# Fitting a minibinder to the immunity protein Imm1

How does a small protein grip a surface where oily side chains lie among charged groups and exposed backbone? This site on Imm1, an immunity protein from Lentzea, poses that problem: covering the greasy patches can also strip water from their polar neighbours.

The target, possibly a single domain of Imm1: MTNSLSVWYFRDVDDDDEPVAVYTAAALDALLDDVLANHQPHPTVVVADGRPTVGALGLPDHQLKFATDRESGTAALYLMDAQARRAWTTKSEPATATLWLDRDADVAFPSDSVVSLAQLREALHEFMRTAERPTCVQWQEFDVF

The starting binder, 82 residues long: MEFKDIAEKIKIKVVGEENAKEVKEAIKEFREEYKEKPSEEEITDFLREIMKSMKEKGKRPEYSGHLTIIYLELEDILKEKQ

Predicted complex (target, then binder):
Amino acid sequence: MTNSLSVWYFRDVDDDDEPVAVYTAAALDALLDDVLANHQPHPTVVVADGRPTVGALGLPDHQLKFATDRESGTAALYLMDAQARRAWTTKSEPATATLWLDRDADVAFPSDSVVSLAQLREALHEFMRTAERPTCVQWQEFDVF
Amino acid sequence: MEFKDIAEKIKIKVVGEENAKEVKEAIKEFREEYKEKPSEEEITDFLREIMKSMKEKGKRPEYSGHLTIIYLELEDILKEKQ
Repeated sequence: MTNSLSVWYFRDVDDDDEPVAVYTAAALDALLDDVLANHQPHPTVVVADGRPTVGALGLPDHQLKFATDRESGTAALYLMDAQARRAWTTKSEPATATLWLDRDADVAFPSDSVVSLAQLREALHEFMRTAERPTCVQWQEFDVF
Repeated sequence: MEFKDIAEKIKIKVVGEENAKEVKEAIKEFREEYKEKPSEEEITDFLREIMKSMKEKGKRPEYSGHLTIIYLELEDILKEKQ
């Protein structure tokens, strides 16, 4: 019924590069609270564990990323789907907040991708259930293929 | 062009914080100009080297979606007709 998620984010834990496993909706809510309670220098990465991998290194066939700003109550989401050979960000009215999609590459989320933290939470719960692009938010294509 | 030439360009871009468009253009150039296809093992070893280089610089490879995209683009080369 519900997929488990593997989530990479920054915590007050030294040298731990392993993802956090999320098995329940309650654990997802707790994880999101923890994301917001800590400084996130990079977007949070989410993988649905039930999806296939590609190649000998076991690369995920998808990647969901989100960035947050607790002070403004905003977020943005990105989804890449290797089976579709497409990627998307959320779509909204333009906003002035800057959220980072890839801090190492200086790639910002589009100015029209900002959603509320409540929308982020709803989208992640839907993603946990379906492992597919959430329908509770709007999306626009993002060129990475 | 040889796979090692494009592998070096891609490694520099991913590890050196260049953007995804430049990586895609380097792969496209290779697809148009290669003389020999890389093997599955060469592609896998290349990706492993990128992941190792990222970790050595304190980066987390799982934060970069480029690896899956790079893999798929290189795998398309293996699937092209002889």

Nothing here was measured; all structures and binding effects are computational predictions.

In the starting model, a binder loop laid Glu62 and Tyr63 against the target's Trp8, while the following helix reached the target's Met80, Arg85 and Phe145.

## Trial 1: Y63H and L72Q

Y63H with L72Q came out about level with the start in the prediction and was not kept. In the binder loop, histidine retained the backbone hydrogen bond to target Lys65 and contact with Val45, but lost Trp8, Phe10 and His42. Binder Gln72 added a hydrogen bond to the backbone of target Ala82, possibly compensating.

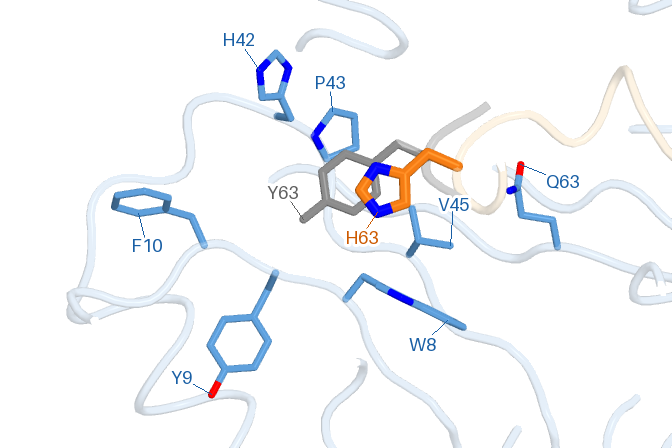
Y63H near Trp8, Phe10 and Val45, with the old side chain gray, the new one orange and target residues blue. These views use one predicted model apiece and draw its polar contacts as dashes; a bond that most other predictions lack is treated as absent in the text.

## Trial 2: E18N and G65Y

E18N and G65Y came out ahead in the prediction, making this the best design so far. Binder Gly65 had only grazed the target, whereas tyrosine reached from the loop to target Tyr78, Asp102, Val107 and Val144. Binder position 18 stayed peripheral, so the newly covered surface is the likelier explanation, though neither mutation was tested alone.

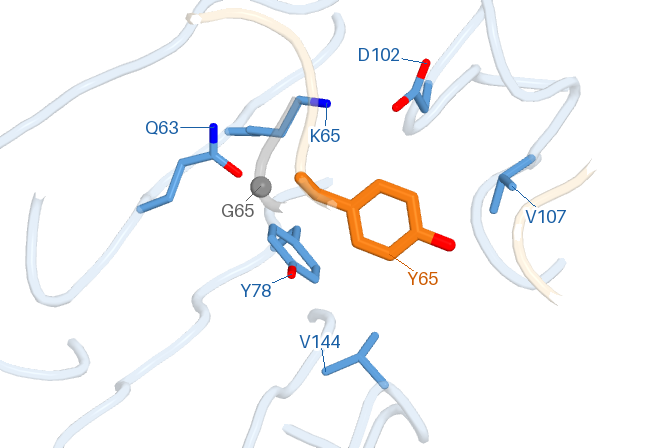
G65Y among target Tyr78, Asp102, Val107 and Val144.

## Trial 3: E62G and Y65G

The prediction put E62G with Y65G behind the best design so far. The tyrosine's contacts vanished, while binder position 62 lost its packing against target Trp8 and its backbone hydrogen bond to Gln63. Glycines may also have made the loop too flexible.

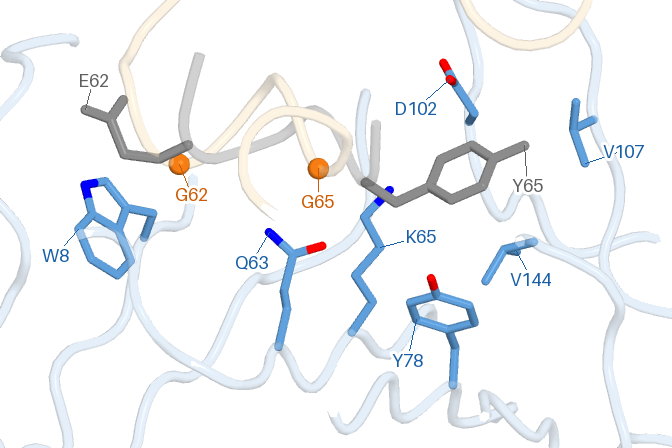
Y65G and E62G with target Trp8, Tyr78 and Val107.

## Trial 4: N18I and T68W

N18I and T68W fell far behind in the prediction. Binder Ile18 made no lasting contact. In helix 4, tryptophan touched more of the target than threonine had, but gave up the hydrogen bond to the backbone of target Pro60. A small polar side chain may fit better there.

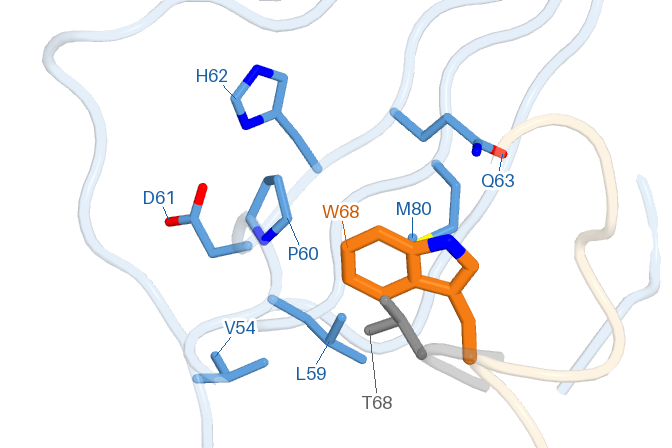
T68W beside target Leu59, Pro60, Gln63 and Met80.

## Trial 5: K24N and Y63F

With K24N and Y63F, the prediction was essentially unchanged, and neither was retained. Phenylalanine preserved the ring's packing around target Trp8 and Phe10, without the hydrogen bond to Tyr9's backbone. Binder Asn24 lost lysine's salt bridge to target Asp143 and hydrogen bond to Phe145's backbone. These polar links appeared dispensable.

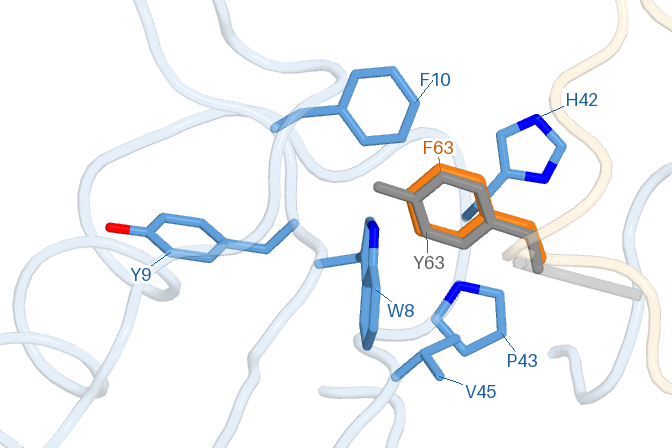
Y63F with target Trp8, Tyr9, Phe10 and His42.

## Trial 6: E17G and L72I

E17G plus L72I moved ahead in the prediction, and both were carried forward. Glycine removed a negative charge near target Asp104, plausibly easing repulsion. In helix 4, isoleucine kept leucine's contacts with target Ala82 and Arg85 but not Phe145. Elsewhere the binder gained packing against target Met80, Leu101 and Val144, so either mutation could have helped.

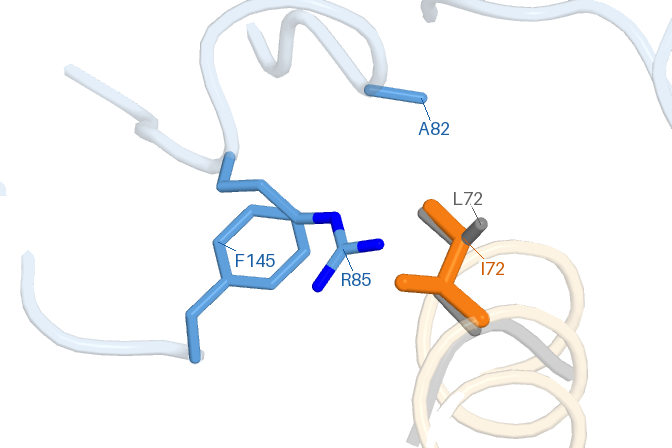
L72I near target Ala82, Arg85 and Phe145.

## Trial 7: T44V and E62V

T44V and E62V came out behind in the prediction. Binder Val44, in helix 3, still met target Leu57, and binder Val62 kept glutamate's contacts while adding target Val45. The cost may have been indirect, since the binder's Tyr63 and Thr68 lost hydrogen bonds to the target backbone.

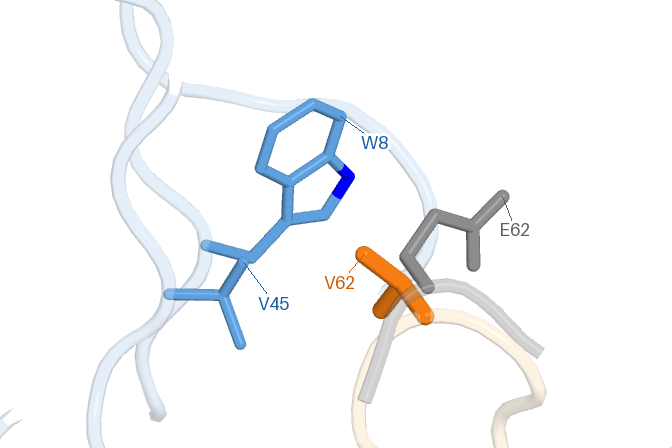
E62V beside target Trp8 and Val45.

## Trial 8: R48Q and Y71F

Pairing R48Q with Y71F left the design behind in the prediction. Binder position 48 still rested on target Leu57, and the ring at 71 still covered target Val54, Gly55 and Leu59. These contacts do not explain the setback, although binder Lys79 now sat near the like-charged target Arg85.

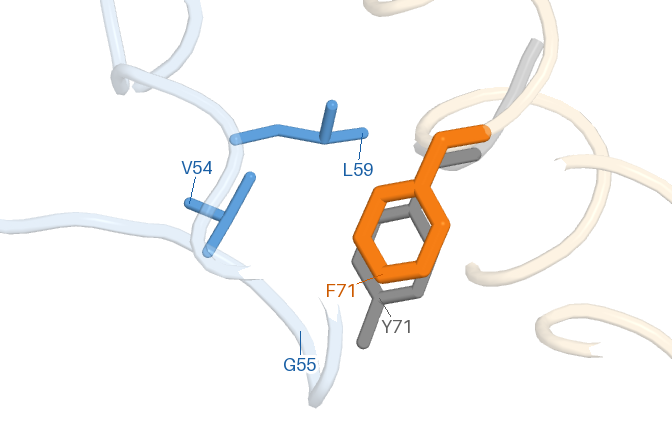
Y71F against target Val54, Gly55 and Leu59.

## Trial 9: Y65L and I69R

The prediction placed Y65L with I69R far behind. Binder Leu65 lost contact with target Val144 and a backbone hydrogen bond to Asp102. In helix 4, arginine bonded to the backbone of target Val144 but lost Met80. Placing a charge among these nonpolar side chains was probably costly.

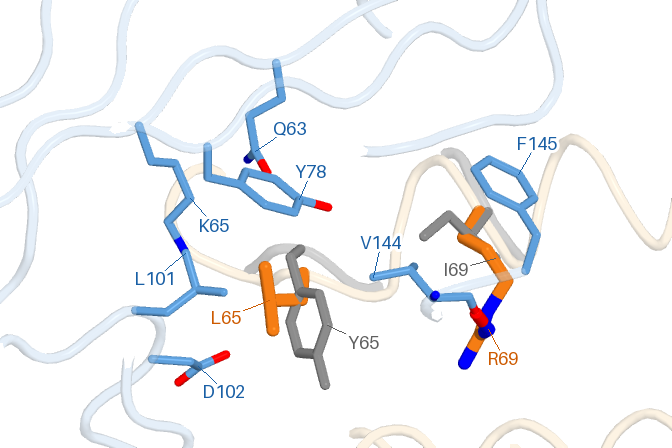
Y65L and I69R with target Tyr78, Asp102, Val144 and Phe145.

## Trial 10: Y63P and Y65G

Y63P and Y65G landed far behind in the prediction. Proline lost target Phe10 and His42, along with the backbone hydrogen bond to Lys65, and glycine abandoned the patch around target Tyr78. Removing both rings probably cost the loop much of its grip.

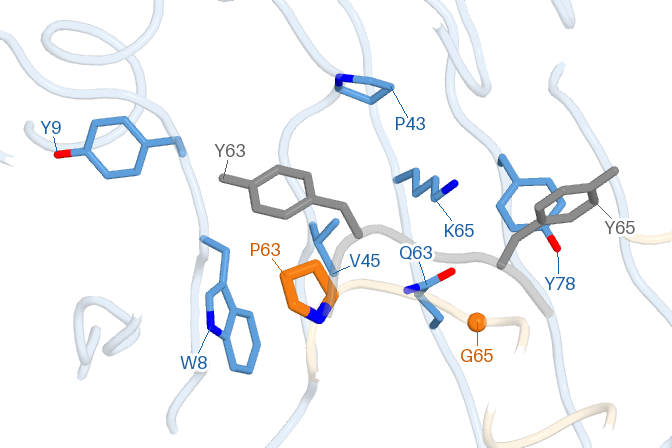
Y63P and Y65G near target Trp8, Val45, Lys65 and Tyr78.

## Trial 11: N19M and R48K

N19M with R48K roughly tied in the prediction, leaving the best design so far in place. Binder Met19 found no stable partner where asparagine had brushed the target. Lysine lay against target Leu57 as arginine had, presumably using its similar hydrocarbon stem.

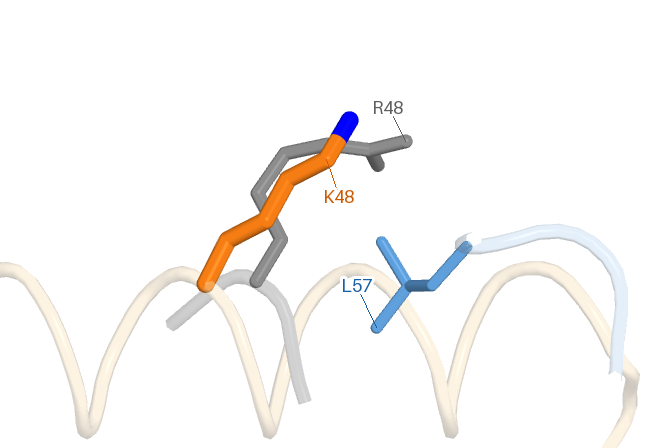
R48K beside target Leu57.

## Trial 12: N19I and R60I

N19I and R60I dropped behind in the prediction. Binder position 19 remained marginal. The loop's Arg60 had touched target Phe10 and held Asp16 through a salt bridge and a hydrogen bond to its backbone; isoleucine kept only the contact with target Asp17. This acidic loop seems to suit a positive partner.

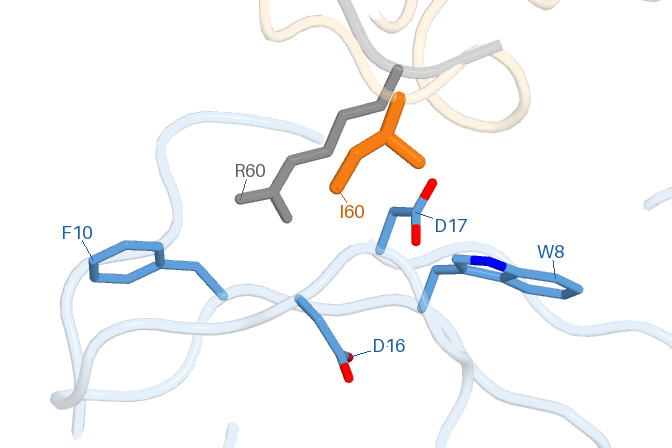
R60I with target Phe10, Asp16 and Asp17.

## Trial 13: K24I and L67Q

Together, K24I and L67Q came out behind in the prediction. In helix 2, isoleucine traded polar links to target Asp143 and Phe145 for contact with Val144, while binder Gln67 settled against target Leu59. Losing those links had been tolerated with K24N, so the contacts offer no clear cause.

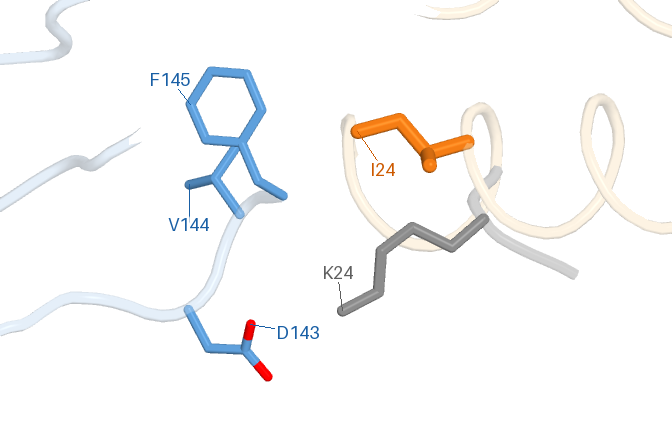
K24I near target Asp143, Val144 and Phe145.

## Trial 14: K24Y and R60Y

K24Y with R60Y ended far behind in the prediction. Binder Tyr24 only skimmed target Phe145, and binder Tyr60 met target Trp8 and Asp17 but lost Asp16. Neither tyrosine could replace a salt bridge, and the whole binder shifted, making the cause hard to assign.

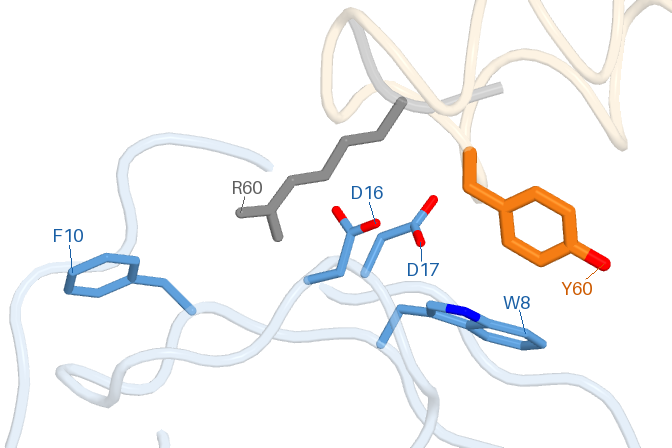
R60Y among target Trp8, Phe10, Asp16 and Asp17.

## Trial 15: G17E and Y63R

In the prediction, G17E and Y63R came out far behind. Of the tyrosine's packing partners, arginine kept only target Trp8, and its backbone bonded to target Gln63 instead of Lys65. Binder Glu17 restored a negative charge without a lasting contact. A flexible, charged chain was probably a poor substitute for the ring.

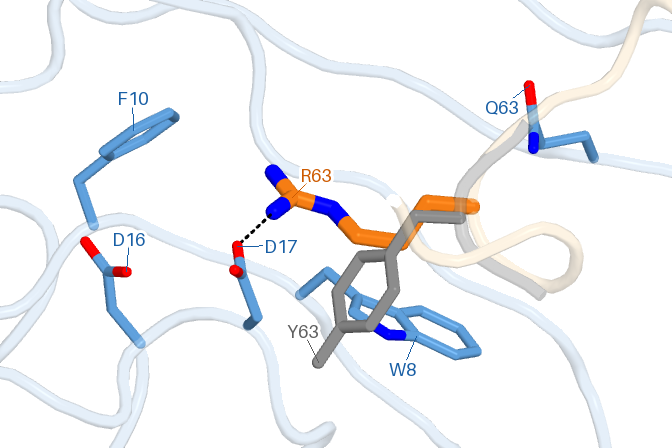
Y63R, with the old binder laid onto the new pose, near target Trp8, Phe10 and Gln63.

## Trial 16: N19A and A20I

N19A with A20I came out far ahead in the prediction, and both were kept. Binder Ala19, like asparagine, only brushed target Ala105 and Val107. In helix 2, Ile20 met target Val144 as alanine had, and binder Lys24 joined it there while losing its salt bridge. The larger side chain may bury that valine more fully, but the contacts alone do not explain so large a gain.

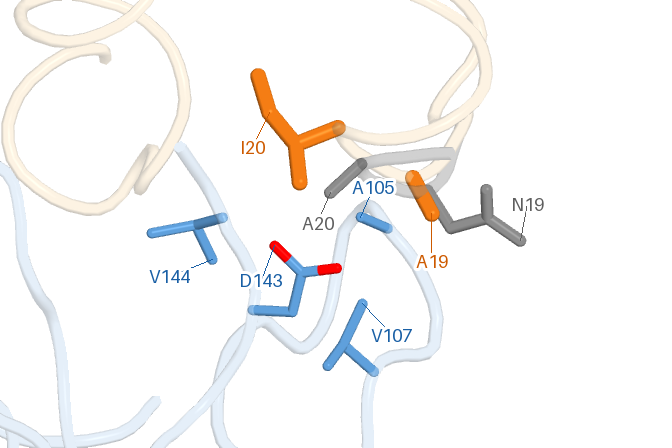
A20I and N19A with target Ala105, Val107, Asp143 and Val144.

## What Imm1 wants from a binder

The best design overall carried E17G, E18N, N19A, A20I, G65Y and L72I. It came out far ahead of the start in the prediction, with a confidently modelled interface.

Its sequence: MEFKDIAEKIKIKVVGGNAIKEVKEAIKEFREEYKEKPSEEEITDFLREIMKSMKEKGKRPEYSYHLTIIYIELEDILKEKQ

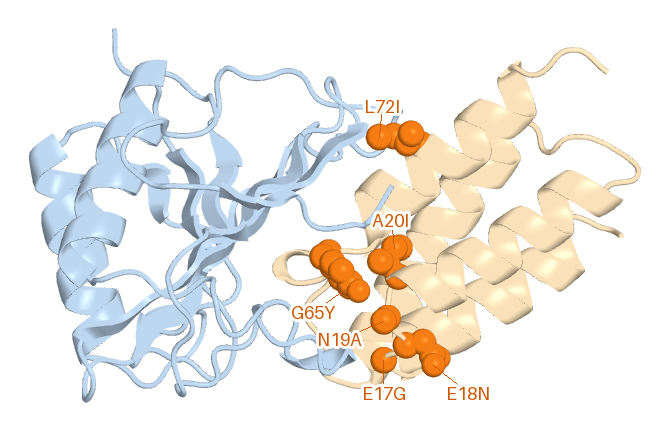
The final complex, with the target pale blue, the binder pale orange and side chains that differ from the start as orange spheres.

The predictions favor a binder loop with rings at positions 63 and 65 and backbone hydrogen bonds to target Gln63 and Lys65. Tyrosine, phenylalanine and histidine all appeared acceptable at binder position 63, while tyrosine at 65 covered the patch around target Tyr78. Nearby, binder Arg60 supplied a positive partner for target Asp16.

Around that loop, they favor nonpolar side chains against target Val144, as with binder Ile20 and Ile69, and small or neutral residues at binder positions 17 to 19. Along helix 4, the favored design used Thr68 to bond to the target backbone, Tyr71 and Ile72 for packing, and Asp76 to pair with target Arg85.

Because mutations came in pairs, individual preferences remain inferences. Still, the predictions argue against stripping the binder loop of its rings, replacing Glu62 with glycine or valine, removing the charge at 60, putting arginine at 63 or 69, or placing a bulky ring at 68.